# Fitting a minibinder to a putative Fis-like DNA-binding protein

This site asks a binder to cover hydrophobic helical surface while accommodating the acidic and basic side chains scattered around it. Burying nonpolar groups is generally favorable, but taking water away from a charge is costly unless a partner replaces it. The target is a putative Fis-like DNA-binding protein from Pseudomonadota, and the binder has 67 residues.

Target sequence: MALKKQNSESQSKSKKSLSSHVKKAMKKYYQDLNSVEPNGVYDFVMGEVEPELLIATMRFAKNNQSKAAKYLGLNRATLRKKLLKYKIHSDL

Starting binder: MSKKELLRKRLALELKKIFAENEKDQAKNSPDADSPETKEFIKELEEEIKELEEKIEKVEKEIEKMQ

Co-folded model of the target and the binder:
Amino acid sequence: MALKKQNSESQSKSKKSLSSHVKKAMKKYYQDLNSVEPNGVYDFVMGEVEPELLIATMRFAKNNQSKAAKYLGLNRATLRKKLLKYKIHSDL
Amino acid sequence: MSKKELLRKRLALELKKIFAENEKDQAKNSPDADSPETKEFIKELEEEIKELEEKIEKVEKEIEKMQ
């Protein structure tokens, strides 16, 4: 983990984490639905989130799928399948 | 557009903004934060975030009109 520091030590102000921001957005969404039953929420949310994770990791790995899979903790076949699913450009 | 559709659109935009902001913060704290490539990437993220904020504002106004 070469990027351990998320914030500079000179900026010790309270900063909300990625998870807290997602939690707030989901709470707002469910509250505003007001008893209307939603559907397909998992695929919808993951379709917004998972491609961003994959794109960022592929960029960091300089489009090397083997390195990206290692960084993600996924086997290479699983990563390739996900990249294809989201139509993310790959070196393979 | 229905209220249900507007709420889903807002959620999609909010999630995109959340991840763009997180990616910007990670790039600023990375070992190569000073490189020209990383600085250009951060600028692109800032532009994307601004566009997303404008879209969210428009959708929020539409939702308010349905109150």

All structures and effects described here are predictions from models, and none has been checked by experiment.

At the start, the binder's first helix makes most of the contacts. Its Leu7, Leu11, Leu15, Ile18 and Phe19 form a hydrophobic stripe against the target, with charged residues alongside. Each mutant is compared with the parent sequence, meaning the best design so far.

## The middle and far end of the first helix

The first mutant changes isoleucine 18 to phenylalanine and is predicted to bind worse. The isoleucine rests against target His21 and Val22, whereas the ring leaves Val22 and lies along target Lys16, Ser17, Leu18 and His21. Binder Leu15 also loses Val22, and binder Arg8 loses its hydrogen bond to target Tyr29. The larger side chain seems to unseat the helix, and isoleucine stays.

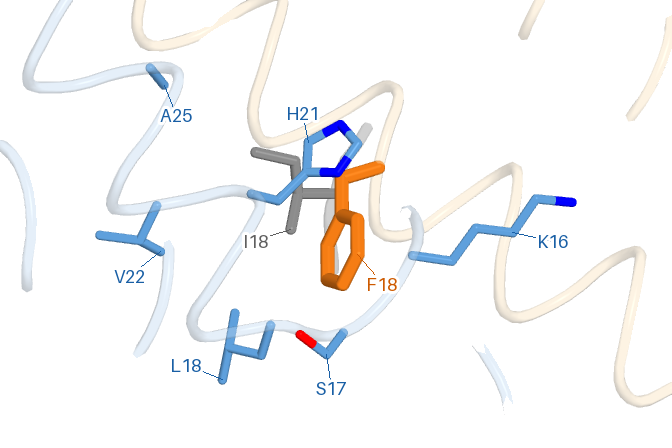
Isoleucine 18 to phenylalanine near target Leu18, His21 and Val22, with the old side chain gray, the new one orange and target residues blue. Only one of the repeated predictions is pictured each time, with dashes for its possible hydrogen bonds; some don't hold up in repeat predictions, and the text doesn't count them.

Next, alanine 12 to glycine is paired with phenylalanine 19 to methionine, and predicted affinity is higher. Ala12 leans on target Glu48, while glycine only grazes that residue and target Phe44. Met19 keeps the ring's contacts with target Val49 and Glu52 but gives up Leu18, and binder Lys16 settles against target Glu48. A flexible methionine may fit more easily, or glycine may make room; the two effects cannot be separated. Both edits enter the parent sequence.

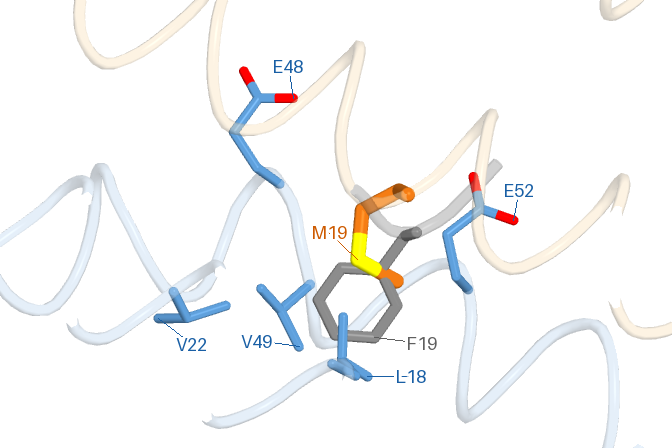
Phenylalanine 19 to methionine among target Leu18, Val49 and Glu52.

Changing methionine 19 to asparagine is predicted to be harmful. Methionine reaches target Val49 and Glu52, but the short amide merely brushes target Glu48 and Val49. Binder Glu23 no longer sits close to the like-charged target Glu52, yet this apparently does not compensate. The position probably needs a sizable nonpolar side chain, and methionine is retained.

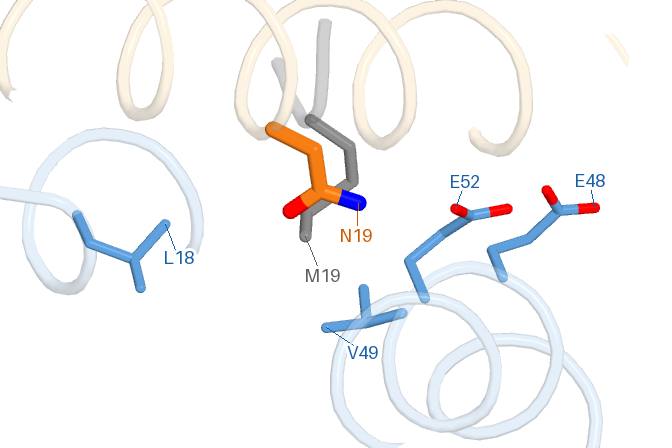
Methionine 19 to asparagine beside target Glu48, Val49 and Glu52.

With asparagine 29 to aspartate, predicted affinity is about the same. Neither residue holds a lasting contact with the target, so the added charge has no obvious partner. Binder Met19 picks up target Leu18 without evident benefit, and the edit is set aside.

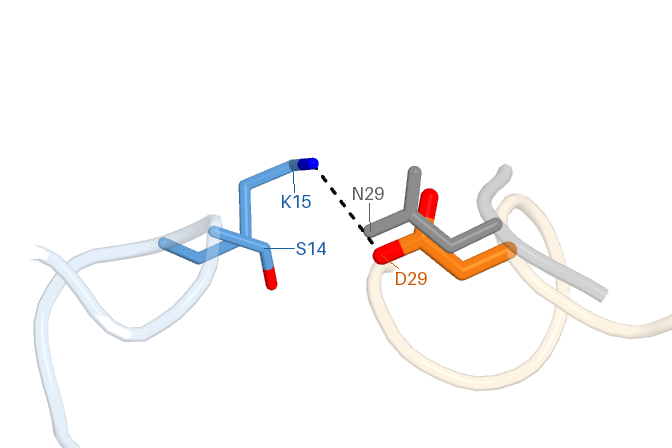
Asparagine 29 to aspartate, shown with target Ser14 and Lys15.

## The second helix near target Arg59

The mutant with phenylalanine 41 to tryptophan is predicted to bind better. Phe41 touches target Arg59 in the starting design but has no consistent partner in the parent sequence. The indole reaches that arginine, while binder Leu15 gains target Val49 and binder Glu23 gains target Ala56. This suggests closer seating overall, although it also brings binder Glu48 near the negative charge of target Glu52. Trp41 is carried forward.

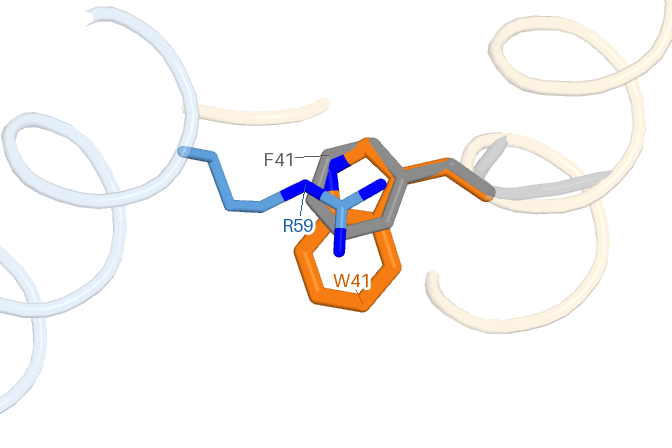
Phenylalanine 41 to tryptophan at target Arg59, with the old binder superimposed on the new pose.

## The binder's amino terminus and the target loop

Lysine 3 to arginine is predicted to be harmless, though no improvement. Lysine only skims target Asp32, whereas arginine donates a hydrogen bond to its backbone. Meanwhile binder Leu15 loses target Val49. The changes may cancel, or a bond at the rim may be worth little. The parent sequence keeps lysine.

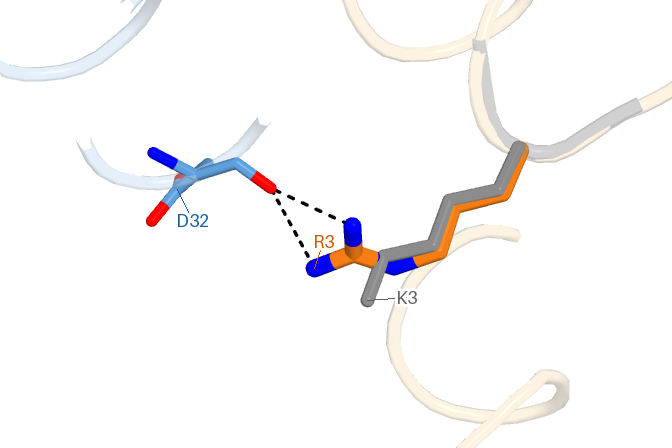
Lysine 3 to arginine next to target Asp32.

When lysine 4 to leucine is combined with arginine 8 to valine, predicted affinity is far lower. Leu4 still touches target Val36, and Val8 meets target Tyr29 and Phe44, but the hydrogen bonds are gone: from Lys4 to the backbone of target Glu37, and from Arg8 to target Tyr29 and the backbone of Asn39. Binder Lys16 also stops nestling against target Glu48. Nonpolar contact seems a poor substitute for these polar anchors, although this mutant alone cannot divide the blame. Neither edit is kept.

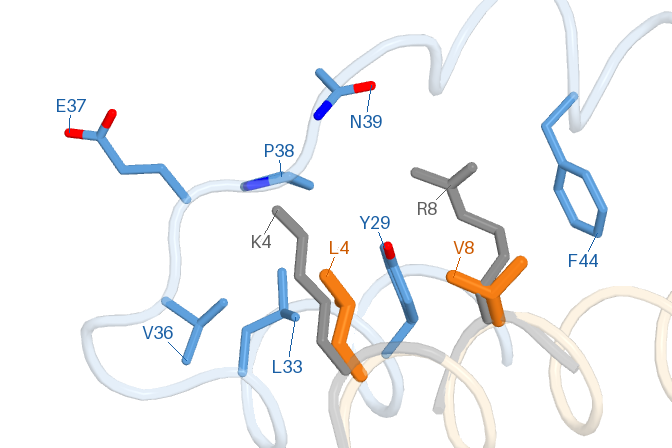
Lysine 4 to leucine and arginine 8 to valine, with target Tyr29, Val36, Glu37, Asn39 and Phe44.

## Around target Glu52, Arg59 and Val36

Editing the binder's glutamate 48 to tyrosine is predicted to be helpful. The glutamate places one carboxylate close to another, that of target Glu52, while the neutral tyrosine forms a hydrogen bond with it. Exchanging repulsion for attraction plausibly explains the gain, even though binder Lys16 loses its close packing with target Glu48. Tyr48 joins the parent sequence.

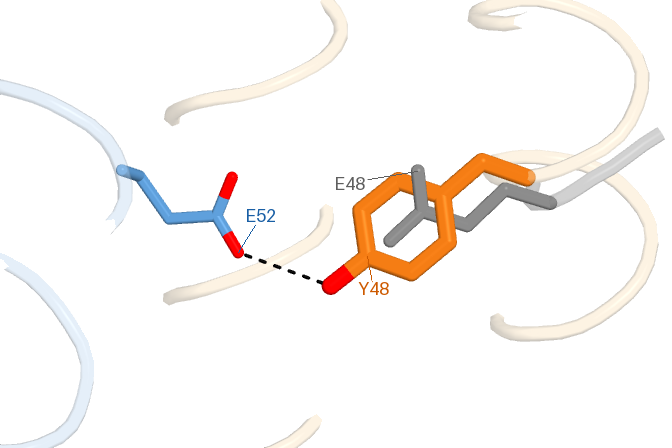
Binder glutamate 48 to tyrosine opposite target Glu52.

Tryptophan 41 to glutamine leaves predicted affinity essentially unchanged. Glutamine lies against target Arg59, as the indole does. That arginine loses a hydrogen bond to the backbone of binder Glu37 and gains a salt bridge with binder Glu23. An aromatic ring appears dispensable here, but with no gain the edit is not adopted.

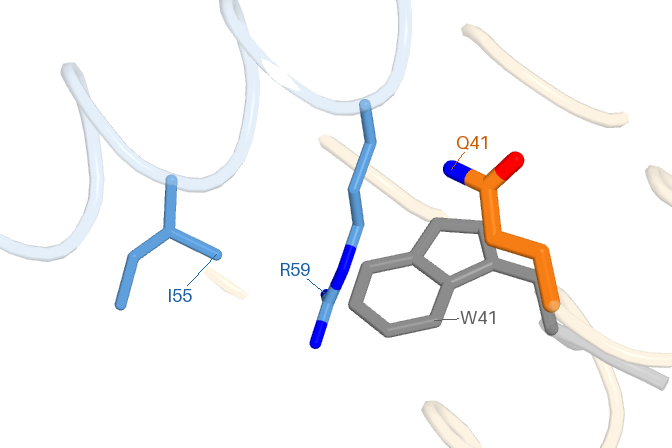
Tryptophan 41 to glutamine near target Ile55 and Arg59.

The mutant carrying tryptophan 41 to tyrosine is predicted to bind about as well as the parent sequence. The smaller ring maintains contact with target Arg59. The backbone bond from binder Glu37 disappears again, this time without a new salt bridge, so it probably contributes little. Tryptophan remains.

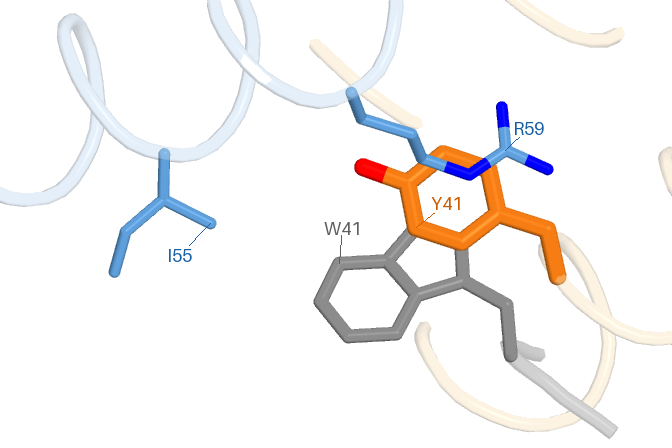
Tryptophan 41 to tyrosine alongside target Ile55 and Arg59.

Back at the target loop, lysine 4 to proline is predicted to be neutral and is not kept. Proline preserves contact with target Val36 but cannot bond to the backbone of target Glu37. The separate bond between binder Glu37 and target Arg59 also goes. Proline is often tolerated in a helix's first turn. Since the lysine's bond seems expendable, losing Arg8 becomes the likelier cause of the large drop with Leu4 and Val8.

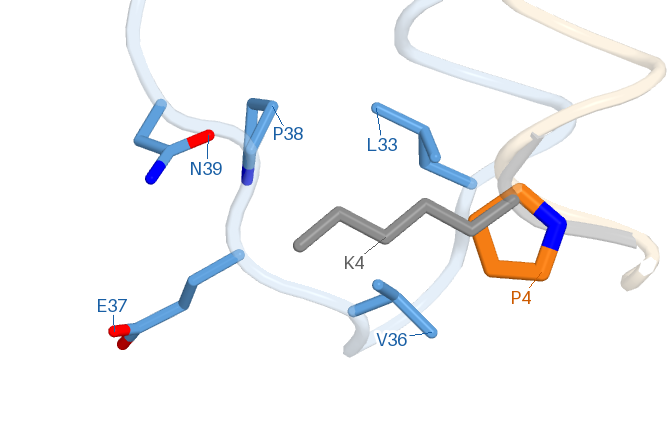
Lysine 4 to proline by target Leu33, Val36 and Glu37.

Changing tryptophan 41 to aspartate makes little difference to predicted affinity, so the parent sequence stands. Aspartate also contacts target Arg59, which again trades the binder Glu37 backbone bond for a salt bridge with binder Glu23. Tryptophan, glutamine, tyrosine and aspartate all reach this arginine, unlike Phe41 just before its replacement. Making the contact may matter more than its chemistry, though phenylalanine was assessed only before Tyr48 arrived.

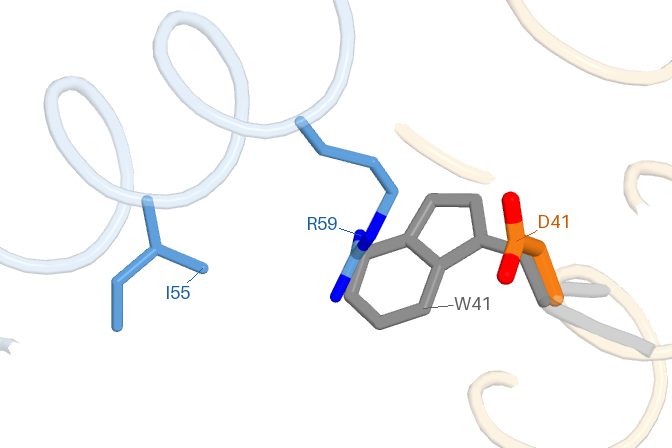
Tryptophan 41 to aspartate, with target Ile55 and Arg59.

A mutant joining aspartate 25 to glutamate with tyrosine 48 to leucine is predicted to bind worse. Position 25 has no regular target partner in either form. Leu48 loses the tyrosine's hydrogen bond to target Glu52 and finds nothing in its place, and the bond from binder Glu37 to target Arg59 lapses. Position 48 is the likelier cause, suggesting that tyrosine does more than remove a charge, but the edits are not isolated. Both are dropped.

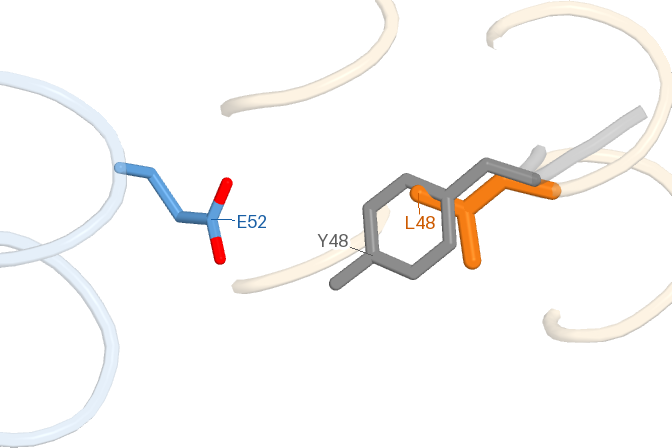
Tyrosine 48 to leucine across from target Glu52.

Lysine 4 to methionine is predicted to be harmless, without any advantage. Methionine gives up the bond to the target Glu37 backbone, keeps target Val36 and adds target Leu33. As with proline, touching this nonpolar patch seems sufficient. Lys4 stays in the parent sequence.

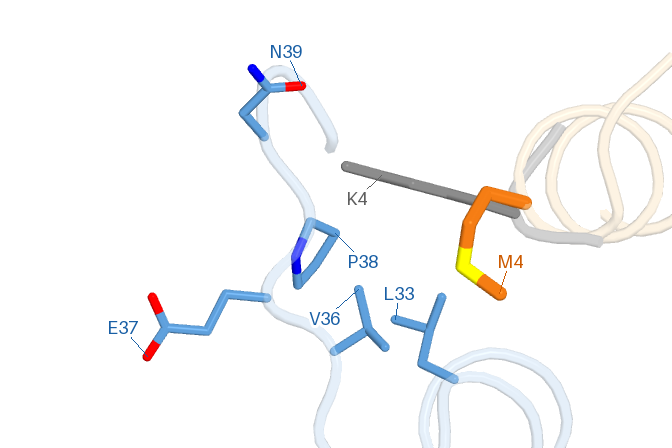
Lysine 4 to methionine near target Leu33, Val36 and Glu37.

## The edge at target Ala56 and Phe60

With glutamate 23 to threonine, predicted affinity is higher. Both side chains contact target Ala56, so the differences lie elsewhere. Binder Gln26 and Trp41 now meet target Phe60, and binder Asp32 forms a salt bridge with target Lys62, while the binder Glu37 bond to target Arg59 is lost. A shorter, uncharged residue may let this end of the binder approach more closely. Thr23 is carried forward.

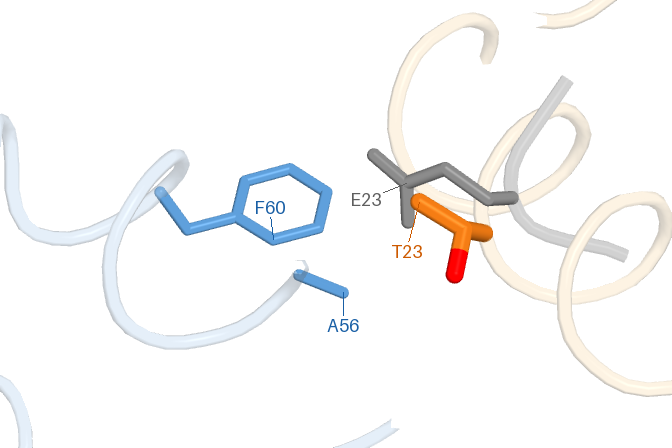
Glutamate 23 to threonine beside target Ala56 and Phe60.

## The hydrophobic center and the two rims

Leucine 11 to phenylalanine is predicted to bind much like the parent sequence. The ring retains the leucine's neighbors, target Ala25, Met26, Tyr29 and Phe44, and adds Val45. Binder Glu14 also comes to rest against target Lys28. The pocket apparently accepts either hydrophobe without rewarding extra bulk, and leucine is retained.

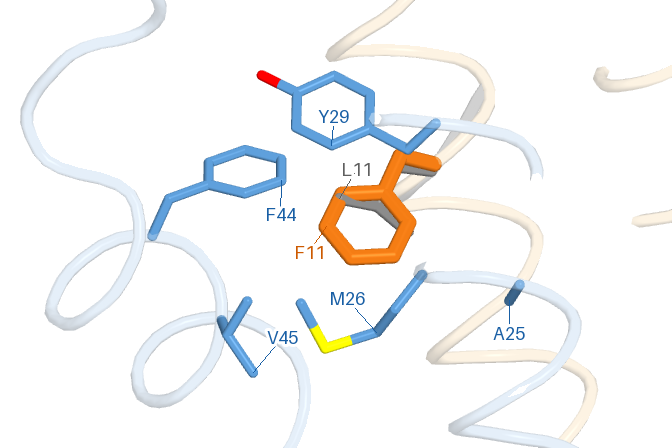
Leucine 11 to phenylalanine among target Ala25, Met26, Tyr29, Phe44 and Val45.

In the binder's loop, aspartate 32 to asparagine has no appreciable effect on predicted affinity and is not adopted. The amide loses the salt bridge to target Lys62 and finds no stable replacement. That bridge is therefore unlikely to be the main benefit of Thr23, leaving the contacts with target Phe60 a more plausible explanation.

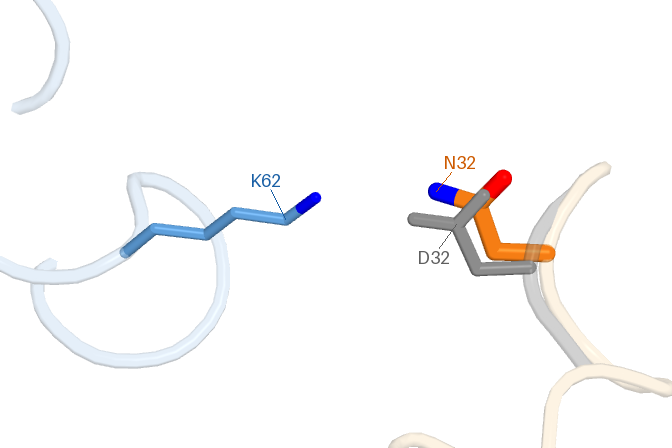
Binder aspartate 32 to asparagine near target Lys62.

Combining lysine 4 to proline with glutamine 26 to glycine leaves predicted affinity roughly level. Pro4 lacks the bond to the target Glu37 backbone and only grazes target Leu33 and Val36. Gly26 gives up target Phe60, and binder Asp32 loses its bridge to target Lys62. The contacts do not explain why these losses cost so little. Neither edit is kept.

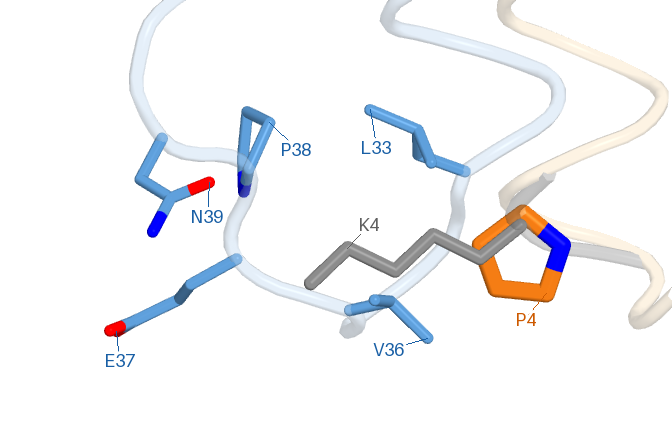
Lysine 4 to proline, shown with target Leu33, Val36 and Glu37.

## The interface as a whole

The best design is the mutant that introduces Thr23, and it is predicted to bind far better than the start. It carries alanine 12 to glycine, phenylalanine 19 to methionine, glutamate 23 to threonine, phenylalanine 41 to tryptophan and glutamate 48 to tyrosine.

Final binder: MSKKELLRKRLGLELKKIMAENTKDQAKNSPDADSPETKEWIKELEEYIKELEEKIEKVEKEIEKMQ

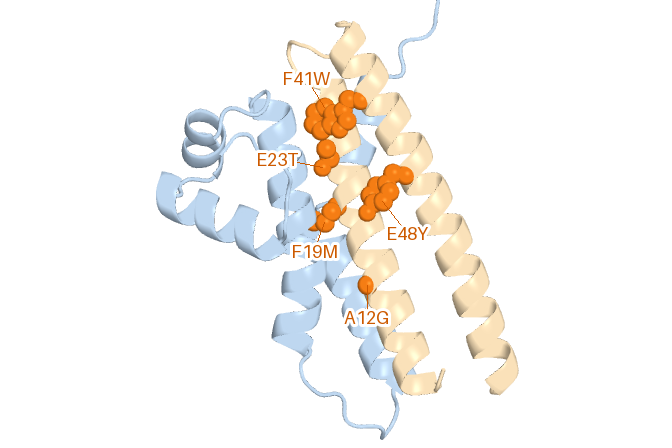
The final complex, with the target pale blue, the binder pale orange and side chains that differ from the start as orange spheres.

The predictions favor a hydrophobic stripe at binder positions 7, 11, 15, 18 and 19, with shape mattering more in some places than others. Position 11 takes leucine or phenylalanine, position 18 prefers isoleucine to phenylalanine, and position 19 does well with methionine, alongside Gly12, and less well with a short amide.

Beside that stripe, they favor hydrogen bonds from Arg8 to target Tyr29 and the Asn39 backbone, and from Tyr48 to target Glu52. At the edge they favor threonine over glutamate at position 23 and a residue at 41 that reaches target Arg59. Binder positions 3, 4, 26, 29 and 32 appear more forgiving. The changes to avoid, as modelled, are a bulky ring at 18, a small polar residue at 19, a negative charge at 48 and, judging from paired edits, aliphatic replacements for Arg8 or Tyr48.